Q: The target is UPF0235 protein EYM_04550 from Ignicoccus: MEELVKVCVKPNSAKSEVVGWEGDCLVVRVDAPPERGKANKELIKLLKKYFKAKDIEIVKGATSKVKLIRVVK

The starting minibinder is: GREREIRLLREVVIDIAIEFYEEFGVDDARERRELRRALRRYVRGKTERQLFALLDELDAAMDEEDPEIRYRAFRRFLRRVEEAAAANQ

A model of the two together, with the target as the first chain:
């Protein structure tokens, strides 16, 4: 089963955590710089745990704070 | 379903474009509101395939390391949005 979700990342945070839903966007803080894939690797790790997902894919918005995410359960 | 996914794609296009605009634009709430309105109209008639193509274009532009090239790519996108708004009155 696959689902698309919108995720809004706050990079350079003191702590990596899923904050919660604000409207249709799942807000996530990441303790990593926004570029060069570091924040994205941390994000995928957090989302796998949050969704109890088999796989997490960043479909679009890899270099954006707003991302289209595919959740595979 | 499909309708929810298309609405989500529209919202992602709009939000990414606004984030990009803020990188290069003056922090002006009126301009952001006007651009958001134009973007909503621009994406309304797009198919899923067209929305993914817009996201590919925005992704490629944001991934560009040269700030001059990145800006010009974004300006090309914005010009199409503005031209579509003018054509619809």
């Amino acid at each position: 089963m696959e689902e698309l979700v919108k995720v809004c990342v706050k990079p350079n945070s003191a702590k990596s955590e899923v904050v919660g839903w604000e409207g249709d966007c799942l807000v996530v803080r990441v303790d990593a710089p926004p570029e060069r894939g570091k924040a994205n690797k941390e994000l995928i790790k957090l989302l796998k745990k949050y969704f109890k997902a088999k796989d997490i894919e960043i479909v679009k918005g890899a270099t954006s704070k707003v991302k289209l995410i595919r959740v595979v359960k | 379903g499909r309708e929810r996914e298309i609405r989500l794609l529209r919202e992602v296009v709009i939000d990414i474009a606004i984030e990009f605009y803020e990188e290069f634009g003056v922090d002006d709430a009126r301009e952001r509101r006007e651009l958001r309105r134009a973007l909503r109209r621009y994406v309304r008639g797009k198919t899923e395939r067209q929305l993914f193509a817009l996201l590919d274009e925005l992704d490629a532009a944001m991934d560009e390391e040269d700030p001059e090239i990145r800006y010009r790519a974004f300006r090309r996108f914005l010009r199409r949005v503005e031209e579509a708004a003018a054509a619809n009155q």

A: All structures and outcomes here are predictions, not measurements, and real binding may differ.

Q: What does Glu11Ala/Met62Phe/Pro67Arg do to the binder? Glu11 sits near the like-charged target Asp24, Met62 touches target Thr63 and Ser64, and Pro67 has no lasting contact.

A: It is predicted to be neutral, so the starting design remains the running best. Ala11 grazes target Lys6 and Asp24, Phe62 keeps only Ser64, and Arg67 makes no lasting contact either. Any relief from charge repulsion may be small or offset.

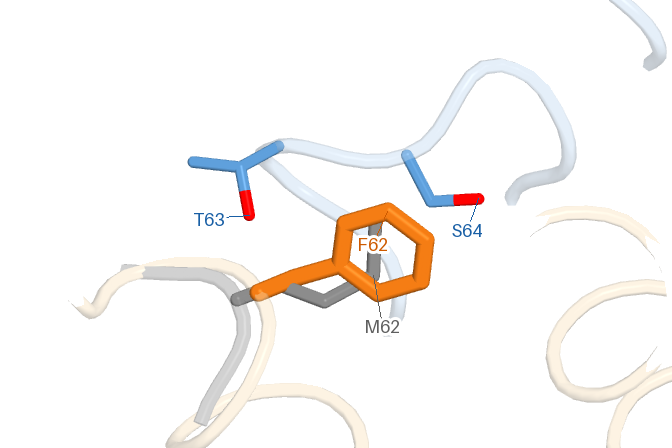
Met62Phe beside target Thr63 and Ser64, with the old side chain gray, the new one orange and target residues blue. Only one of the repeated predictions is pictured each time, with dashes for its possible hydrogen bonds; a bond that most other predictions lack is treated as absent in the text.

Q: And Leu8Thr/Glu11Ser/Phe52Met? In the first helix, Leu8 lies against target Leu4, Val5, Lys6 and Leu68, and Glu11 neighbours Asp24. In the third, Phe52 touches target Lys60 and Leu68.

A: This variant is predicted to be beneficial and becomes the running best, carrying all three changes forward. Thr8 only brushes its neighbours and Met52 keeps Lys60, while Ser11 touches target Lys6 and hydrogen-bonds to it and Asp24. Replacing repulsion with hydrogen bonds plausibly helps, though no change is isolated.

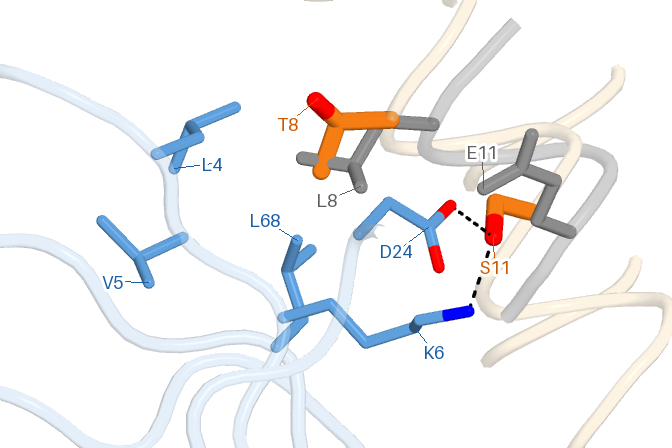
Leu8Thr and Glu11Ser with target Leu4, Val5, Lys6, Asp24 and Leu68.

Q: How about Glu5Leu/Leu9Ser/Leu55Phe? The old residues touch target Leu4, Leu68 and Lys60, respectively.

A: The prediction is strongly deleterious. Leu5 keeps Leu4, Ser9 hardly reaches Leu68, and Phe55 touches Lys60 and Leu68. Binder Asp59 loses target Lys60 and Gly61 and bonds to Thr63 instead, suggesting that the larger ring shifts the third helix.

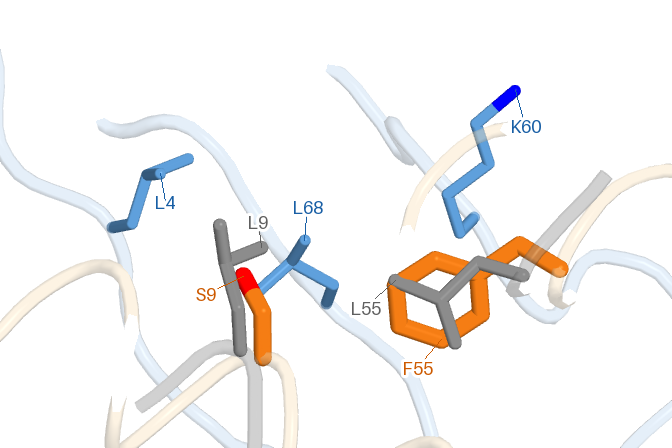
Leu55Phe and Leu9Ser with target Leu4, Lys60 and Leu68.

Q: What about Leu55Trp/Asp59Gln/Met62Leu, along the third helix? Leu55 and Asp59 rest against target Lys60, Asp59 hydrogen-bonds to the Gly61 backbone, and Met62 touches Ser64.

A: That is predicted to be strongly deleterious, with no reliable placement of the binder. Tryptophan may crowd target Lys60, and glutamine may be too long for the backbone bond.

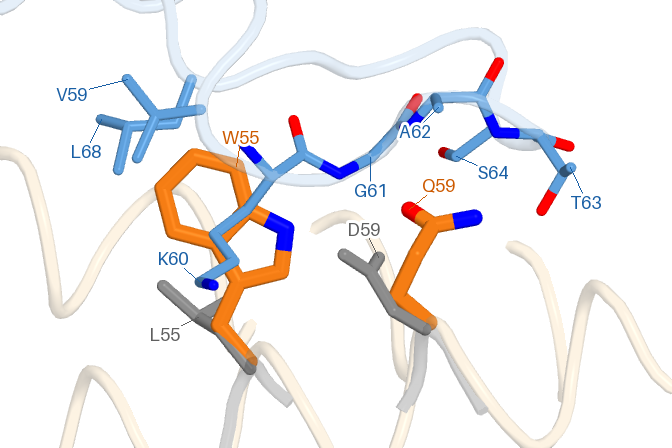
Asp59Gln and Leu55Trp, laid onto the earlier design's pose, near target Lys60, Gly61 and Leu68.

Q: Val12 lies against target Lys6 and Leu68, while Leu55 and Asp59 meet Lys60. What follows from Val12Trp/Leu55Gln/Asp59Thr?

A: A strongly deleterious effect is predicted, and the binding arrangement becomes uncertain. Tryptophan may not fit valine's space, and polar glutamine may cover the lysine's hydrocarbon stem less well than leucine.

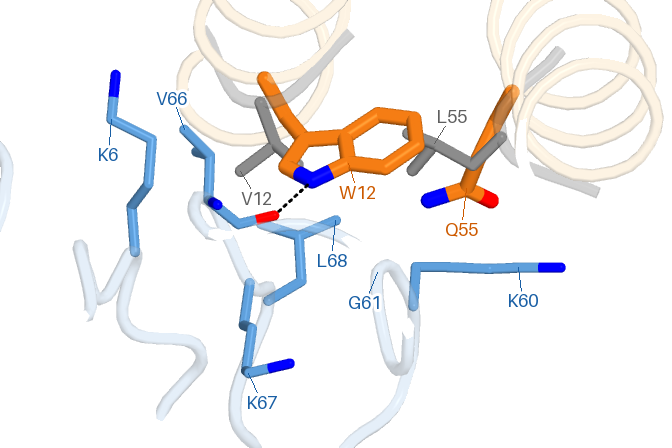
Val12Trp and Leu55Gln near target Lys6, Lys60 and Leu68.

Q: And Thr8Ser/Asp15Glu/Asp63Arg? Thr8 brushes the target strand around Val5, and Asp63 grazes target Thr63. Asp15 forms a salt bridge with target Lys6, touches Val66 and lies near Asp24.

A: Together they are predicted to be strongly deleterious, leaving no dependable model of the complex. Glutamate keeps the charge, but its extra carbon may misplace it for the salt bridge.

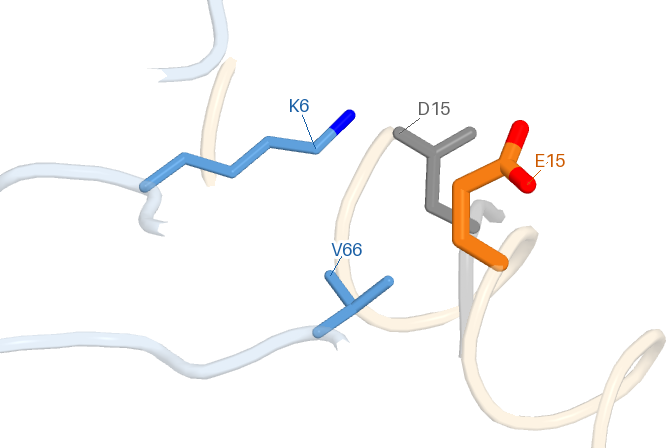
Asp15Glu with target Lys6 and Val66.

Q: What happens with Glu5Arg/Leu9Phe/Asp15Ala? Glu5 touches target Leu4, Leu9 touches Leu68, and Asp15 pairs with Lys6.

A: The variant is predicted to be strongly deleterious. Arg5 keeps Leu4, Phe9 reaches Leu4 and Leu68, and Ala15 touches only Val66. Binder Ile16 also loses target Val66. The missing salt bridge is a likely contributor.

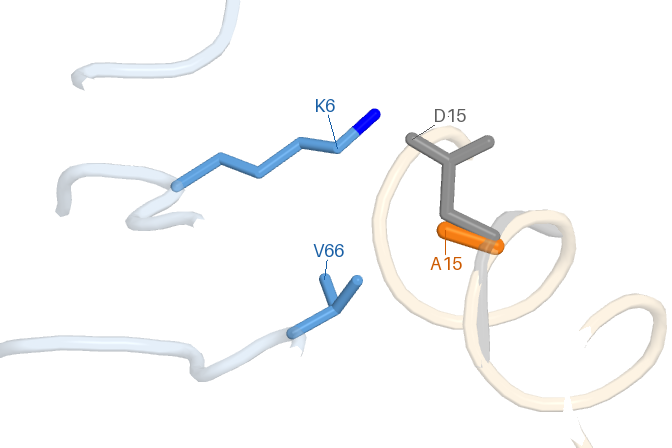
Asp15Ala with target Lys6 and Val66.

Q: How does Val12Asp/Asp15Trp/Met62Thr fare? Val12 covers target Lys6 and Leu68, Asp15 bridges to Lys6, and Met62 meets Ser64.

A: It comes out strongly deleterious in the prediction, which cannot settle on a docking position. A charge beside target Leu68 and a bulky ring replacing the salt bridge could both be costly.

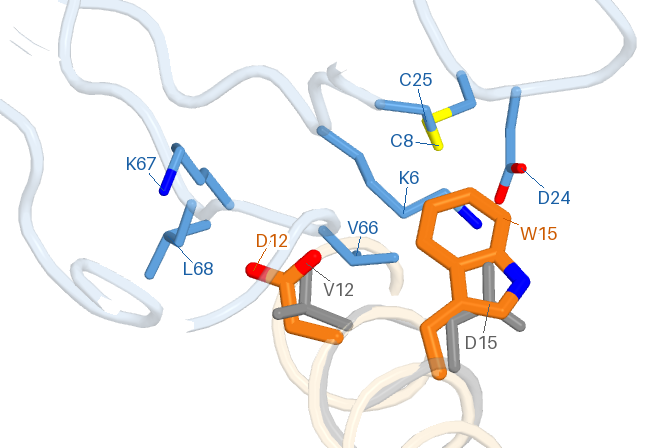
Asp15Trp and Val12Asp, laid onto the earlier design's pose, near target Lys6, Asp24, Val66 and Leu68.

Q: What of Glu5Ala/Leu9Ala/Glu19Lys? Glu5 and Leu9 touch target Leu4 and Leu68. Glu19 lies along a target loop, hydrogen-bonding to Ser64 and the Lys65 backbone.

A: This is predicted to be deleterious. Ala5 keeps Leu4, Ala9 loses contact, and Lys19 merely grazes Val66. Reduced nonpolar contact and a positive charge near target Lys65 may both count against it.

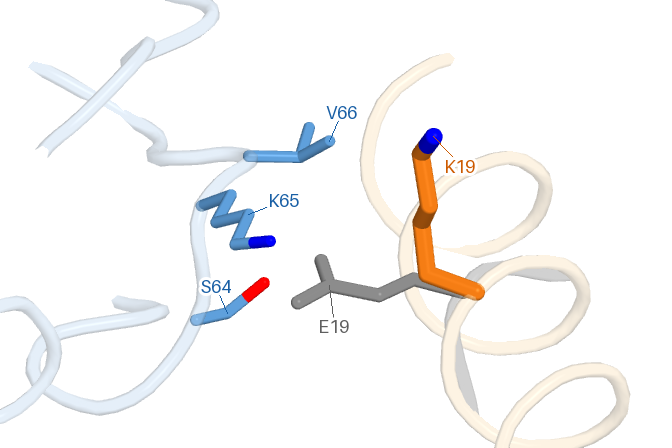
Glu19Lys with target Ser64, Lys65 and Val66.

Q: And Ser11Val/Glu19Asp/Leu55Ser? Ser11 bonds to target Lys6 and Asp24, Glu19 bonds to Ser64 and Lys65, and Leu55 touches Lys60.

A: These changes are predicted to be strongly deleterious, and the binder's position is unresolved. Valine lacks serine's hydroxyl, aspartate has less reach, and serine offers target Lys60 little nonpolar surface. Their shares cannot be separated.

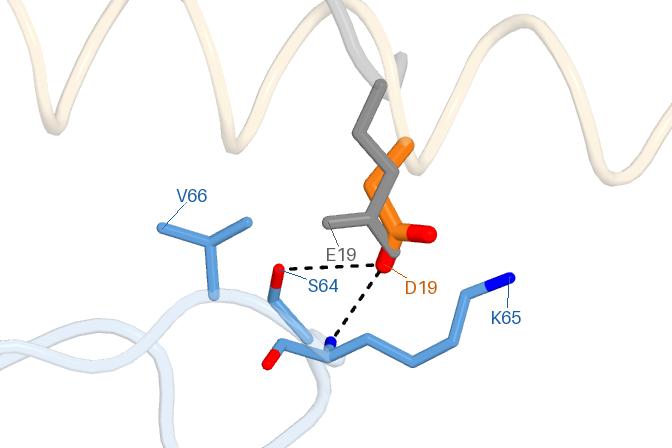
Glu19Asp with target Ser64, Lys65 and Val66.

Q: What does Ile16Leu/Glu19Ala/Asp56Glu do? Ile16 touches target Ser64 and Val66, Glu19 bonds to the neighbouring loop, and Asp56 forms a salt bridge with Lys60.

A: It is predicted to be neutral, and the running best stands. Leu16 keeps Val66, Ala19 only skims the loop, and Glu56 lies against target Lys60 with the salt bridge intact. Glu19's hydrogen bonds therefore seem dispensable, at least in this combination.

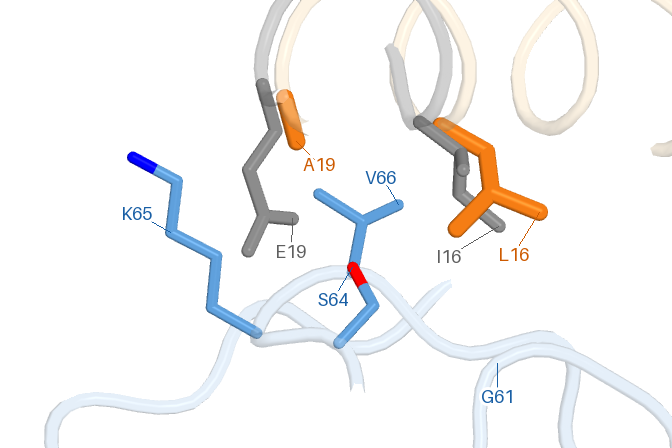
Glu19Ala and Ile16Leu with target Gly61, Ser64, Lys65 and Val66.

Q: How about Asp15Glu/Ile16Phe/Glu19Ala? Asp15 pairs with target Lys6, Ile16 touches Ser64 and Val66, and Glu19 bonds to the loop.

A: Here the predicted effect is strongly deleterious. Glu15 keeps Val66 but loses the salt bridge, Phe16 extends to target Lys60 and Gly61, and Ala19 grazes Lys65. Since Glu19Ala is tolerated in the previous variant, the lost bridge or the bulky ring is the likelier cause.

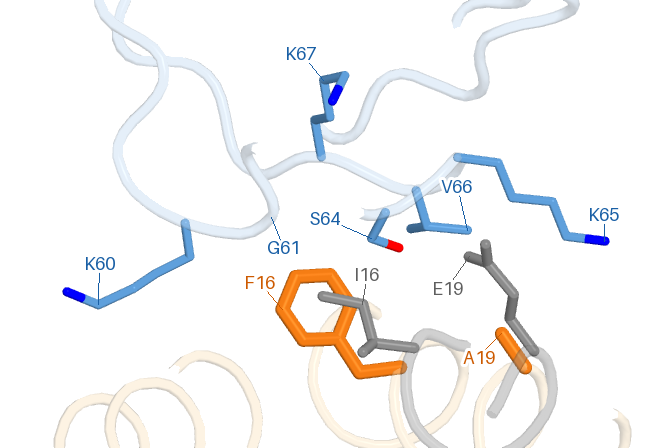
Ile16Phe and Glu19Ala near target Lys60, Gly61, Lys65 and Val66.

Q: And Leu9Phe/Val12Tyr/Asp59Val? Leu9 and Val12 share target Leu68, Val12 also meets Lys6, and Asp59 touches Lys60 and bonds to Gly61.

A: The combination is predicted to be strongly deleterious, with no trustworthy arrangement of the two proteins. Two rings may overcrowd target Leu68, and valine's side chain cannot hydrogen-bond to Gly61.

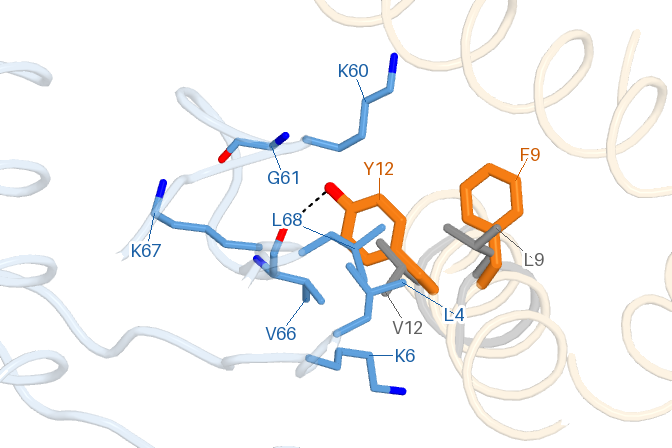
Val12Tyr and Leu9Phe near target Leu4, Lys6 and Leu68.

Q: What about Glu5Gln/Glu19Gln/Asp56Asn, swapping acids for amides? The acids contact target Leu4, the Ser64–Lys65 loop and Lys60, respectively.

A: The predicted result is deleterious. Gln5 keeps Leu4, Gln19 keeps both hydrogen bonds, and Asn56 hydrogen-bonds to Lys60 in place of the salt bridge. These contacts explain little, though losing so much negative charge may matter against a lysine-rich surface.

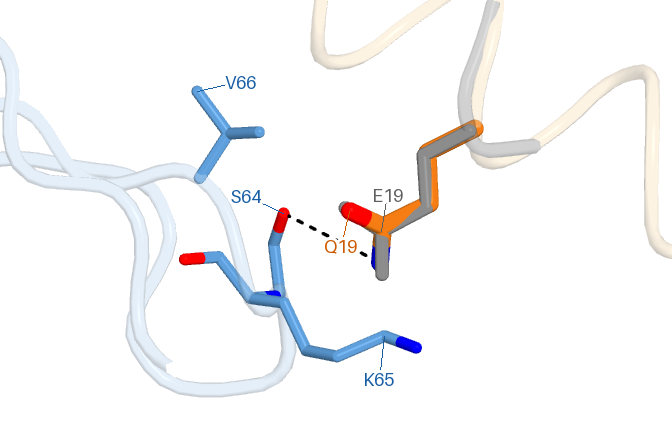
Glu19Gln with target Ser64, Lys65 and Val66.

Q: How does Asp15Glu/Leu55Trp/Asp63Leu turn out? Asp15 bridges to target Lys6, Leu55 touches Lys60, and Asp63 grazes Thr63.

A: It is predicted to be strongly deleterious, and no convincing complex emerges. Glu15 and Trp55 each appear in other deleterious variants, consistent with tight size limits at both positions.

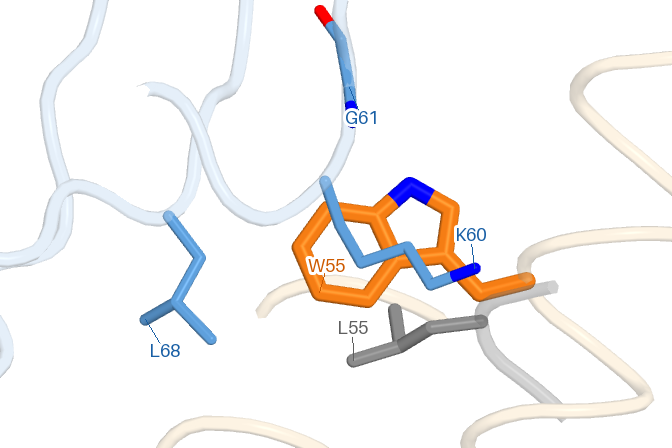
Leu55Trp with target Lys60, Gly61 and Leu68.

Q: And Leu9Arg/Ile16Val/Leu55Lys? These nonpolar residues meet target Leu68, Ser64 and Val66, and Lys60, respectively.

A: Strongly deleterious is the prediction, with the binder's placement in doubt. Lys55 would bring a like charge to target Lys60, Arg9 would put a charge by Leu68, and valine may underfill isoleucine's space.

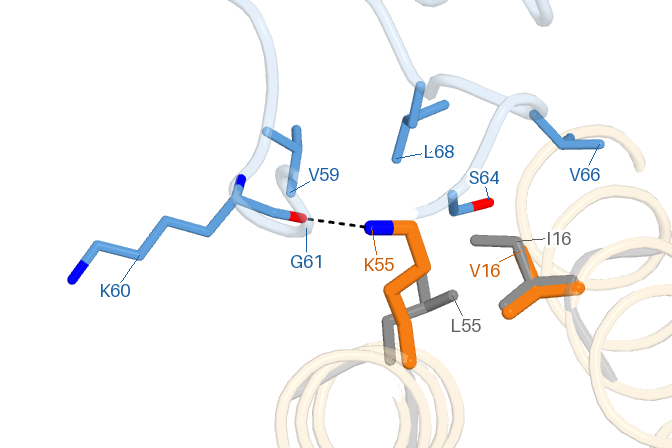
Ile16Val and Leu55Lys near target Lys60, Ser64, Val66 and Leu68.

Q: What does Gly1Ser/Leu9Met/Asp56Ser do? Gly1 has no lasting target contact, Leu9 touches target Leu68, and Asp56 pairs with Lys60.

A: It is predicted to be beneficial, and all three changes enter the new running best. Ser1 stays free, Met9 switches to target Leu4, and Ser56 hydrogen-bonds to Lys60. Binder Thr8 and Asp15 settle against target Lys6 as Ser11 eases away. Flexible methionine may seat the first helix better, and the Lys60 salt bridge appears unnecessary.

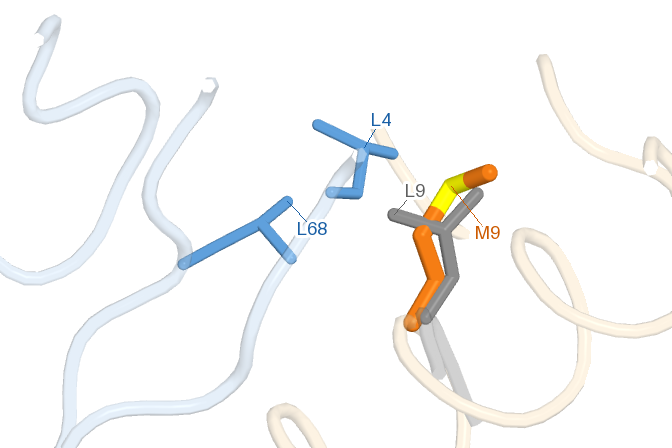
Leu9Met with target Leu4 and Leu68.

Q: What about Glu19Ala/Asp59Tyr/Asp63Lys? Glu19 bonds to target Ser64 and Lys65, Asp59 bonds to Gly61, and Asp63 now forms a salt bridge with Arg36.

A: This is predicted to be strongly deleterious, and the docking is unreliable. Tyrosine may be too large beside target Gly61, while Lys63 could repel Arg36.

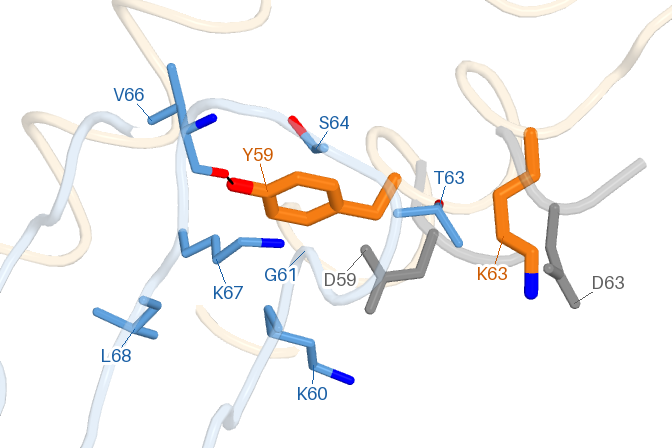
Asp59Tyr and Asp63Lys near target Lys60, Gly61 and Thr63.

Q: And Arg4Lys/Glu5Leu/Leu55Phe? Arg4 forms a salt bridge with target Glu3, Glu5 touches Leu4, and Leu55 touches Lys60.

A: The variant is predicted to be strongly deleterious. Lys4 and Leu5 keep those contacts and Phe55 adds target Leu68, but binder Thr8, Met9 and Ile16 lose Lys6, Leu4 and Ser64, respectively. The ring may disturb the fit, though it always appears together with Glu5Leu.

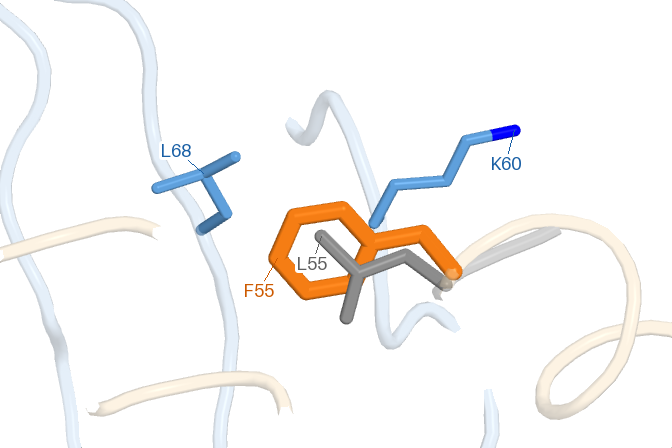
Leu55Phe with target Lys60 and Leu68.

Q: Which design is best overall?

A: The one carrying Gly1Ser/Leu8Thr/Leu9Met/Glu11Ser/Phe52Met/Asp56Ser. It is predicted to be far better than the start, with a confidently modelled interface: SREREIRTMRSVVIDIAIEFYEEFGVDDARERRELRRALRRYVRGKTERQLMALLSELDAAMDEEDPEIRYRAFRRFLRRVEEAAAANQ

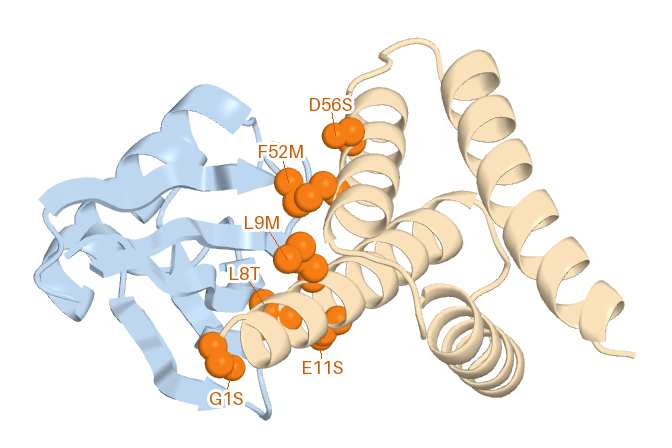
The final complex, with the target pale blue, the binder pale orange and side chains that differ from the start as orange spheres.

Q: What does this target want from a binder?

A: The predictions favor two helices fitted closely around target Lys6, Lys60, Val66 and Leu68, although grouped changes make each position's role an inference. On the first helix, they favor a short acid, Asp15, paired with target Lys6, and a small hydroxyl, Ser11, bonding to Lys6 and Asp24. Compact Thr8 and Val12 flank that lysine, Glu5 and Met9 meet target Leu4, and isoleucine or leucine at 16 covers Val66. Glu19's loop bonds appear optional.

On the third helix, they favor Met52 and Leu55 against target Lys60, serine or an acid at 56, Asp59 bonding to the Gly61 backbone, and Asp63 facing Arg36.

Every variant replacing binder Val12, Asp15, Leu55 or Asp59 is predicted to be strongly deleterious. The predictions also argue against aromatic rings at 9 or 16, positive charges facing the target's lysines or Arg36, and removing several acids at once.